# A minibinder against a MaoC family dehydratase from a Dehalococcoidia bacterium

Target sequence: MSTTLPPLTEETAKPGTALNGYDRTITRSDIETFVGRTGEDIGSYEEGGALSVPTGMLMGLYGPLIHGTFHYEAGVHVSSDLTVTRIPRAEEPLHIGGEVLELFEKNGNKYVTFSVEVDSAAGERLARVEHTSIYALRKRST

Starting binder: MSELILVRVVARIRLPSGREFEIKAKALIPEEQLRSHVIAFLYSLPDRKKTAKAFWTDSEGNEKEAEVELIEN

This is the structural model for those sequences.
């Protein structure tokens, strides 16, 4: 049994390859840290005693998904497309999953597009991100 | 409380190597999350201080555009 993740390549990450999903609960403390950095009032996310997850925090859920599945040296976030159906609440158990959608090369850089699917514990789809990153940068001439 | 808008955000970054990239984000989100989402996008970028141009369609269907900056205090 190997604890080393496979390298991200055209052979290991063919379209349709499932990513290693993970569970996440975004706590009130996590949200407090986030809004402290953005300078926002956490009260803006409270309604009826319930605290909503700022949608900007969903943009970061891709990291443990892709880095929990593959090893690669370069990582440049070049695009993300987020669709929210229902905003997750603080303390709500979530499952994060996804799959490779596309690999392509442009100007010598190699790109991967994958989905990040945010589900409730009951399996309700709450949000989906299509994330594209460079996983291998074009080498420069010396 | 739940009307979704489509927001597009674009920023340019410069890596330490001198390489430049255009970073794009698109989100279908509640309108009240617009500002915080754009700010979160800016904080996710590898260079620390930057602006972004945001484009969205408001609830009346009008296309809007703004330049957003991180302001350090």

All structures and binding outcomes described here were computed rather than measured.

## Step 1: S17→Q

Binder S17, in a loop, only grazed target R140. Compared with the starting design, the first incumbent, S17→Q produced equivalent predicted binding. Glutamine made the same glancing contact, and a new hydrogen bond from binder S44 to target H77 brought no evident benefit. The swap was not kept.

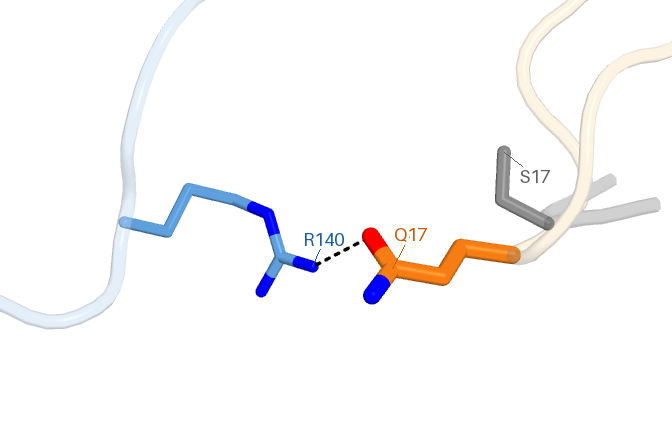
S17→Q beside target R140, with the old side chain gray, the new one orange and the target blue. In every panel, a dashed line is a polar contact in that particular model; the text counts only contacts that most of the models share.

## Step 2: I23→P

Binder I23, in the loop just before the strand that paired with the target, lay against target H77 and V78. With I23→P, the modelled interaction was greatly reinforced, and the variant became the incumbent.

Proline kept only the V78 contact, while binder F41 and S44 engaged target H77 and binder R19 met target R138. Proline restricts the backbone, so it may have steadied the entry to the strand while leaving H77 room to meet the binder's helix.

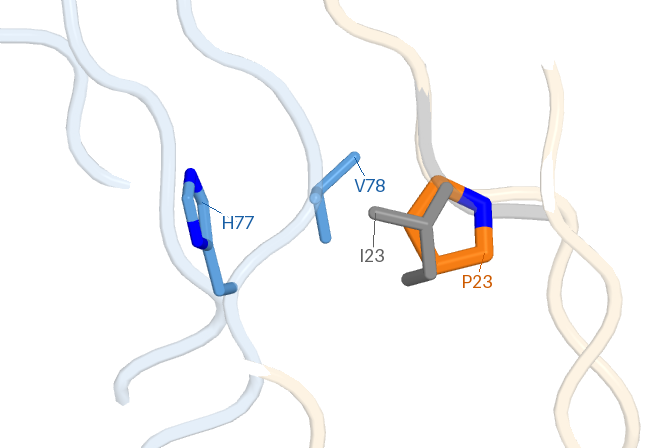
I23→P with target H77 and V78.

## Step 3: F41→W

Binder F41, on the helix, rested against target M59 and H77. Predicted affinity after F41→W fell far below the incumbent's. Tryptophan scarcely reached either residue, suggesting that its larger ring could not settle where phenylalanine fitted.

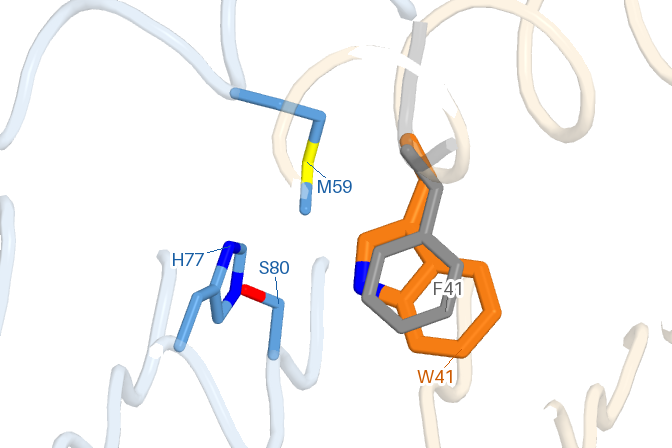
F41→W with target M59, H77 and S80.

## Step 4: P30→F

Binder P30, in the loop after the pairing strand, touched target I87. Were the binder to take on P30→F, the expected result would be a large loss of binding. Phenylalanine still reached I87, but binder H37 lost its hydrogen bonds to target T55 and G56. Proline had probably shaped the loop so as to position the helix that followed.

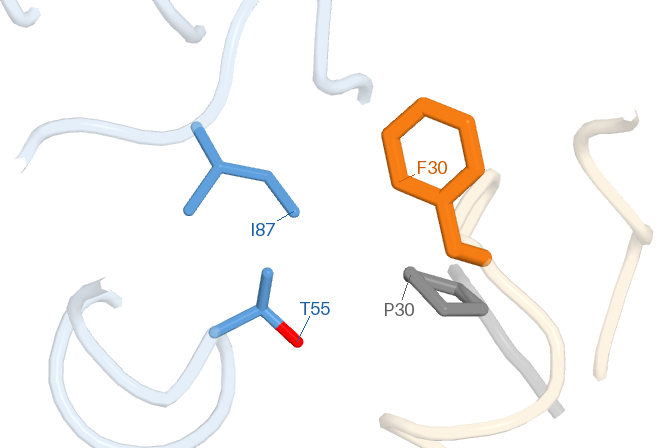
P30→F with target T55 and I87.

## Step 5: E32→S

Binder E32, in the same loop, had no lasting contact with the target. The predicted outcome of E32→S was essentially no change. Serine found no partner either, which probably explained the indifference, and the incumbent stood.

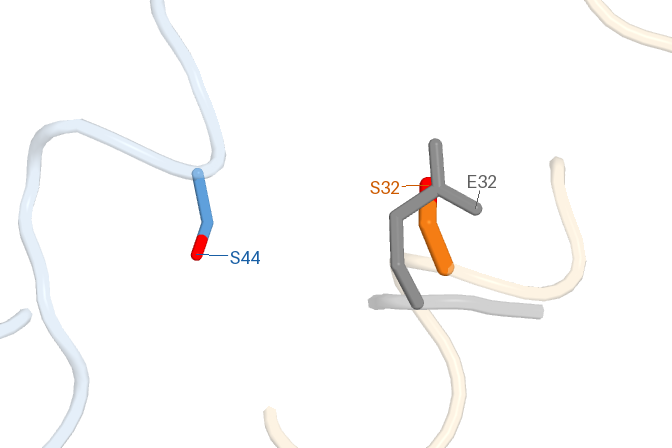
E32→S near target S44.

## Step 6: E22→D

Binder E22, another loop residue, brushed target V78. Against the incumbent, E22→D gave about the same computed binding. The shorter acid lost that contact, which had apparently contributed little, and the swap was set aside.

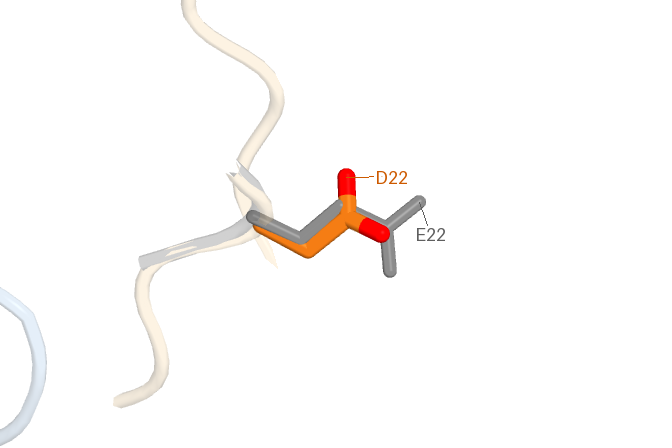
E22→D, with no target residue close enough to be drawn.

## Step 7: S44→T

Binder S44, on the helix, touched target H77 and hydrogen-bonded to it. Owing to S44→T, the predicted interaction was reinforced, giving a new incumbent. Threonine preserved both interactions. It retains the hydroxyl and adds a methyl group, which may have filled space or held the hydroxyl in a useful orientation.

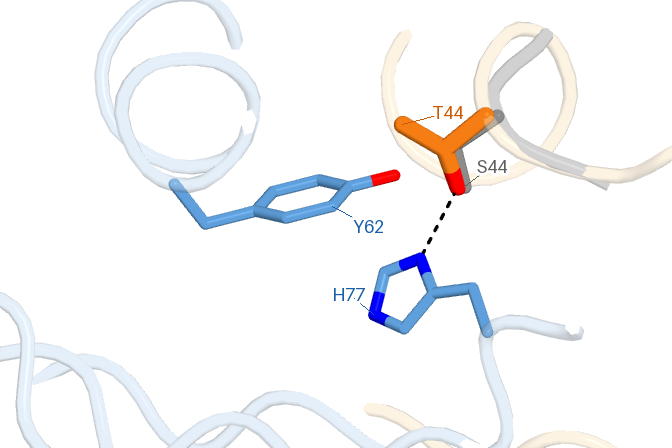
S44→T with target Y62 and H77.

## Step 8: R19→Q and A40→G

Binder R19, on a strand, hydrogen-bonded to target N109 and the backbone of R138, but placed its positive charge near that arginine's. Binder A40, on the helix, lay against target F34 and G56. With both swaps, predicted affinity improved over the incumbent, and both were carried forward.

Q19 hydrogen-bonded to target N109 and R138 without the charge repulsion. G40 made only light contact, while binder Q33 gained packing against target P54 and T55. Relief of repulsion was a plausible cause, but neither swap was tested alone.

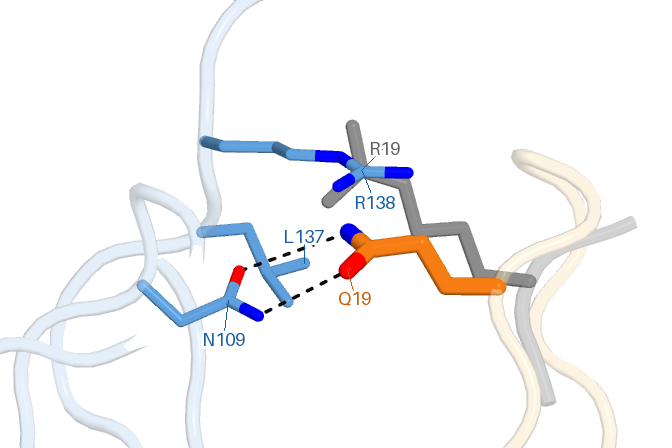
R19→Q with target N109, L137 and R138.

## Step 9: Q19→E, L28→W, H37→S and F41→G

Binder Q19 bonded to target N109 and R138, and L28, on the pairing strand, skimmed target L82 and V84. On the helix, H37 bonded to target T55 and touched M59 and L82, while F41 met target H77. Adopting these swaps would be expected to cost a great deal of binding.

The binder shifted to a different pose. E19 and W28 had no stable partners, G41 hardly reached target H77, and S37 made a backbone hydrogen bond with target G75. Stripping large side chains from the helix may have unseated it, though no single swap could be blamed.

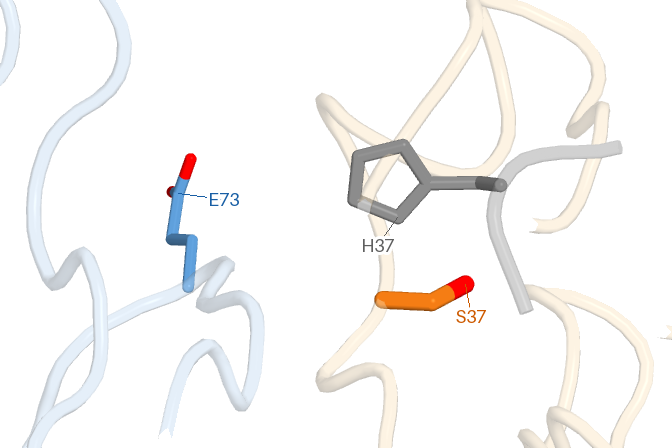
H37→S near target E73, with the old binder laid onto the new pose.

## Step 10: I29→D

Binder I29, on the pairing strand, packed against target T55. The predicted outcome of I29→D was a large loss. The variant could not be placed on the target with confidence, so its contacts were uncertain. A charged carboxylate was probably a poor substitute for hydrocarbon packing.

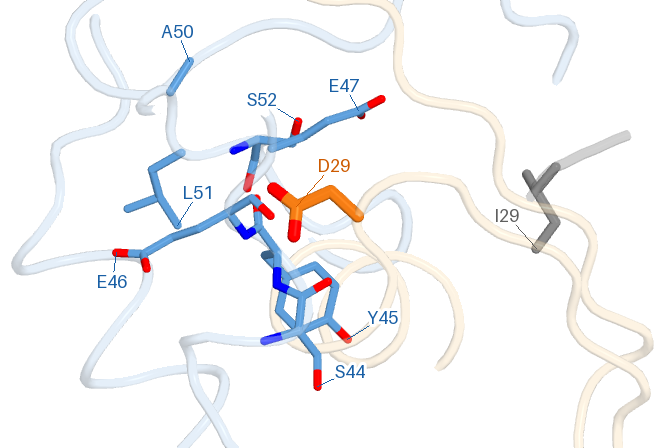
I29→D near target S44, Y45, E46, E47, A50, L51 and S52, with the variant laid onto the earlier design's pose.

## Step 11: L15→F, E22→M, K26→E and E32→M

Binder L15, on a strand, contacted target V76 and L137. K26 paired through its backbone with target S80 and L82 and lay against D81. E22 grazed target V78, and E32 grazed target E40 and Y45. Together, the swaps produced far looser modelled binding than the incumbent's.

F15 lost target L137, and E26 kept its backbone bonds but set a negative charge beside target D81. M22 remained marginal, and M32 gained contact with target Y45. Repulsion and lost packing were both reasonable suspects, but could not be separated.

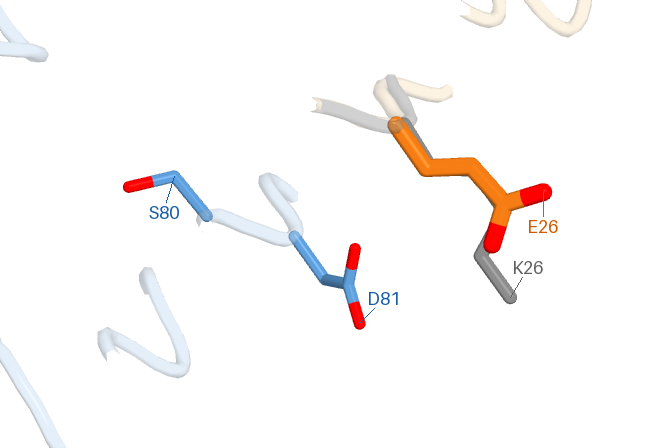
K26→E with target S80 and D81.

## Step 12: K24→E

Binder K24, on the pairing strand, formed backbone hydrogen bonds with target V78 and S80. Through K24→E, the predicted interaction was undermined. Those bonds survived, but binder S36 lost its bond to target Y45, and binder H37 its packing on target T55. The contacts did not explain how the charge reversal caused this.

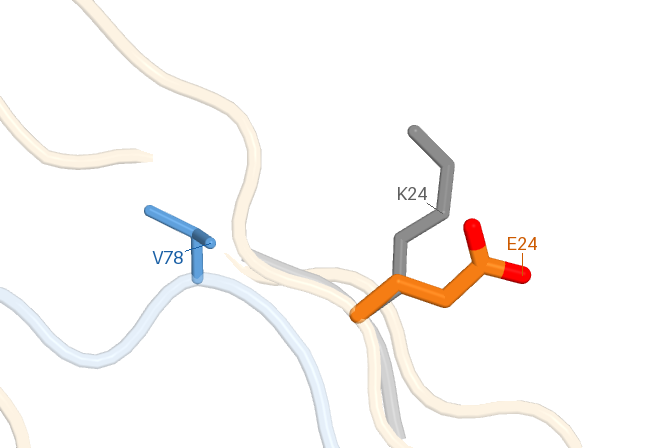
K24→E with target V78.

## Step 13: Q19→K, L34→I, T44→H and P46→N

Binder Q19 bonded to target N109 and R138, while T44 bonded to target H77 and touched M59 and Y62. Helix residue L34 and loop residue P46 had no regular partners. With these swaps, computed affinity diminished versus the incumbent.

K19 lost the hydrogen bonds, and I34 remained unengaged. H44 left target Y62 and bonded to the G60 backbone, while N46 bonded to the backbone of target G75. The new bonds apparently failed to repay the losses, although individual effects were unresolved.

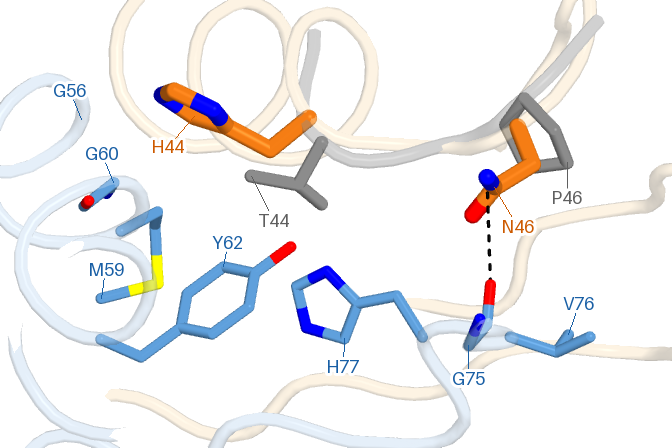
T44→H and P46→N with target G56, M59, G60, Y62, G75, V76 and H77.

## Step 14: Y43→R

Binder Y43, on the helix, leaned on target R37. Were the binder to take on Y43→R, little change in binding would be predicted. Arginine kept the contact despite bringing like charges together, perhaps because its long chain could pack while its tip reached water. The incumbent remained.

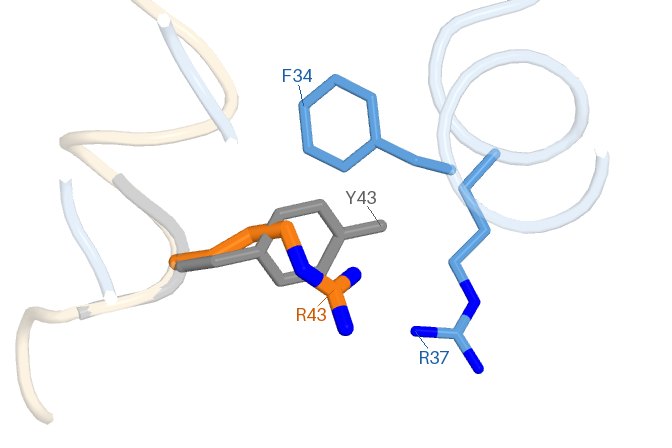
Y43→R with target F34 and R37.

## Step 15: L28→D

Binder L28 lightly touched target L82 and V84. The modelled outcome of L28→D was no appreciable change, and the swap was not kept. D28 formed a backbone hydrogen bond with target L82, and binder H37 regained target G56, but binder Q33 lost packing on target P54 and T55. Gains and losses may have cancelled.

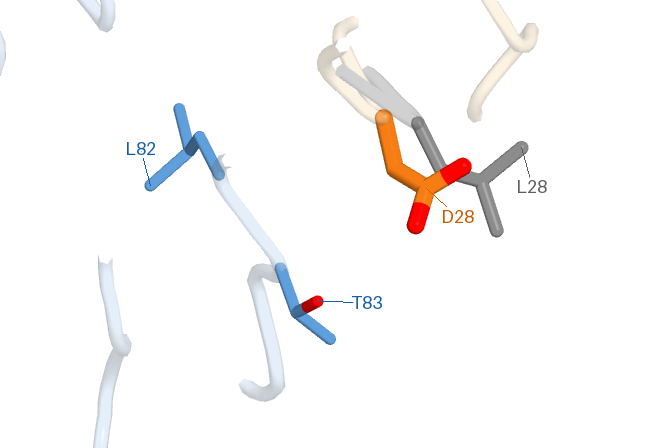
L28→D with target L82 and T83.

## Step 16: I39→K and F41→Y

On the binder's helix, I39 touched target T38 and F41 touched target H77. Compared with the incumbent, I39→K with F41→Y produced much looser predicted binding.

Both contacts persisted, and K39 added a bond to the T38 backbone, but binder R35 lost its own bond there and binder S36 left target F34. Step 3 suggested that position 41 might resent even an added hydroxyl, though the lysine could also have been responsible.

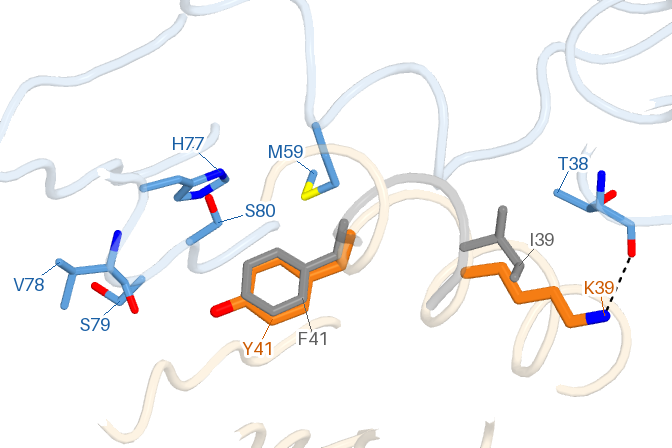
F41→Y and I39→K with target T38, M59, H77, V78, S79 and S80.

## Step 17: L28→D, Y43→R, D47→G and V68→I

Binder L28 skimmed target L82 and V84, and Y43 rested on target R37. Loop residue D47 and strand residue V68 made no sustained target contact. Due to these swaps, the predicted interaction was reinforced, and all were kept.

D28 again bonded to the target L82 backbone, R43 now lay against target F34, and binder H37 bonded to target G56. G47 and I68 stayed out of contact. Because L28→D and Y43→R had each been neutral alone, the gain might have come from their combination or from indirect effects of the other swaps.

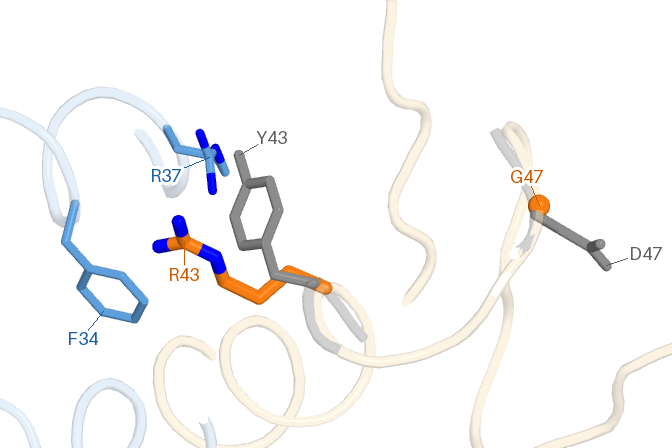
Y43→R and D47→G with target F34 and R37.

## The final design

The best design, from step 17, carried R19→Q, I23→P, L28→D, A40→G, Y43→R, S44→T, D47→G and V68→I. It was predicted to bind far better than the start, with a confidently modelled interface.

Final binder: MSELILVRVVARIRLPSGQEFEPKAKADIPEEQLRSHVIGFLRTLPGRKKTAKAFWTDSEGNEKEAEIELIEN

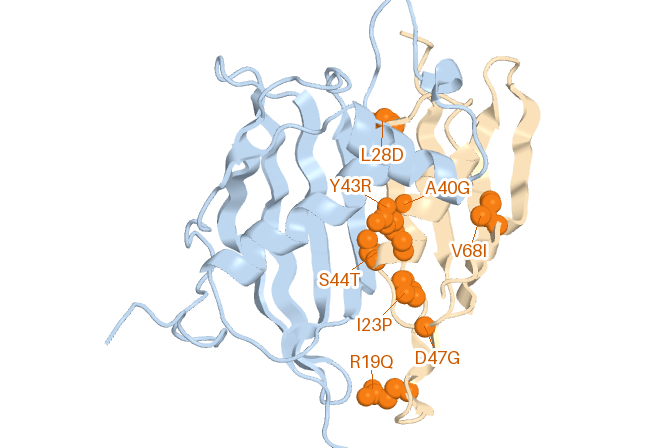
The final complex, with the target pale blue, the binder pale orange and side chains that differ from the start as orange spheres.

## What this target wants from a binder

The predictions favored a binder strand pairing with target V78, S80 and L82 through the backbone of positions 24, 26 and 28. They favored prolines flanking it at 23 and 30, lysine at 24 and hydrophobic isoleucine at 29. On the binder's helix, they favored phenylalanine at 41 and a small hydroxyl-bearing threonine at 44, both against target H77.

Binder Q33 and H37 supplied hydrogen bonds to target T55, though neither was varied alone. Grouped swaps also pointed, less firmly, to neutral glutamine at 19 beside target R138, leucine at 15 and lysine at 26 beside target D81.

The predictions disfavored acids at binder positions 24 and 29, and possibly 26, along with tryptophan at 41 and phenylalanine at 30. Peripheral positions 17, 22 and 32 tolerated the polar swaps tried there but gained nothing from them.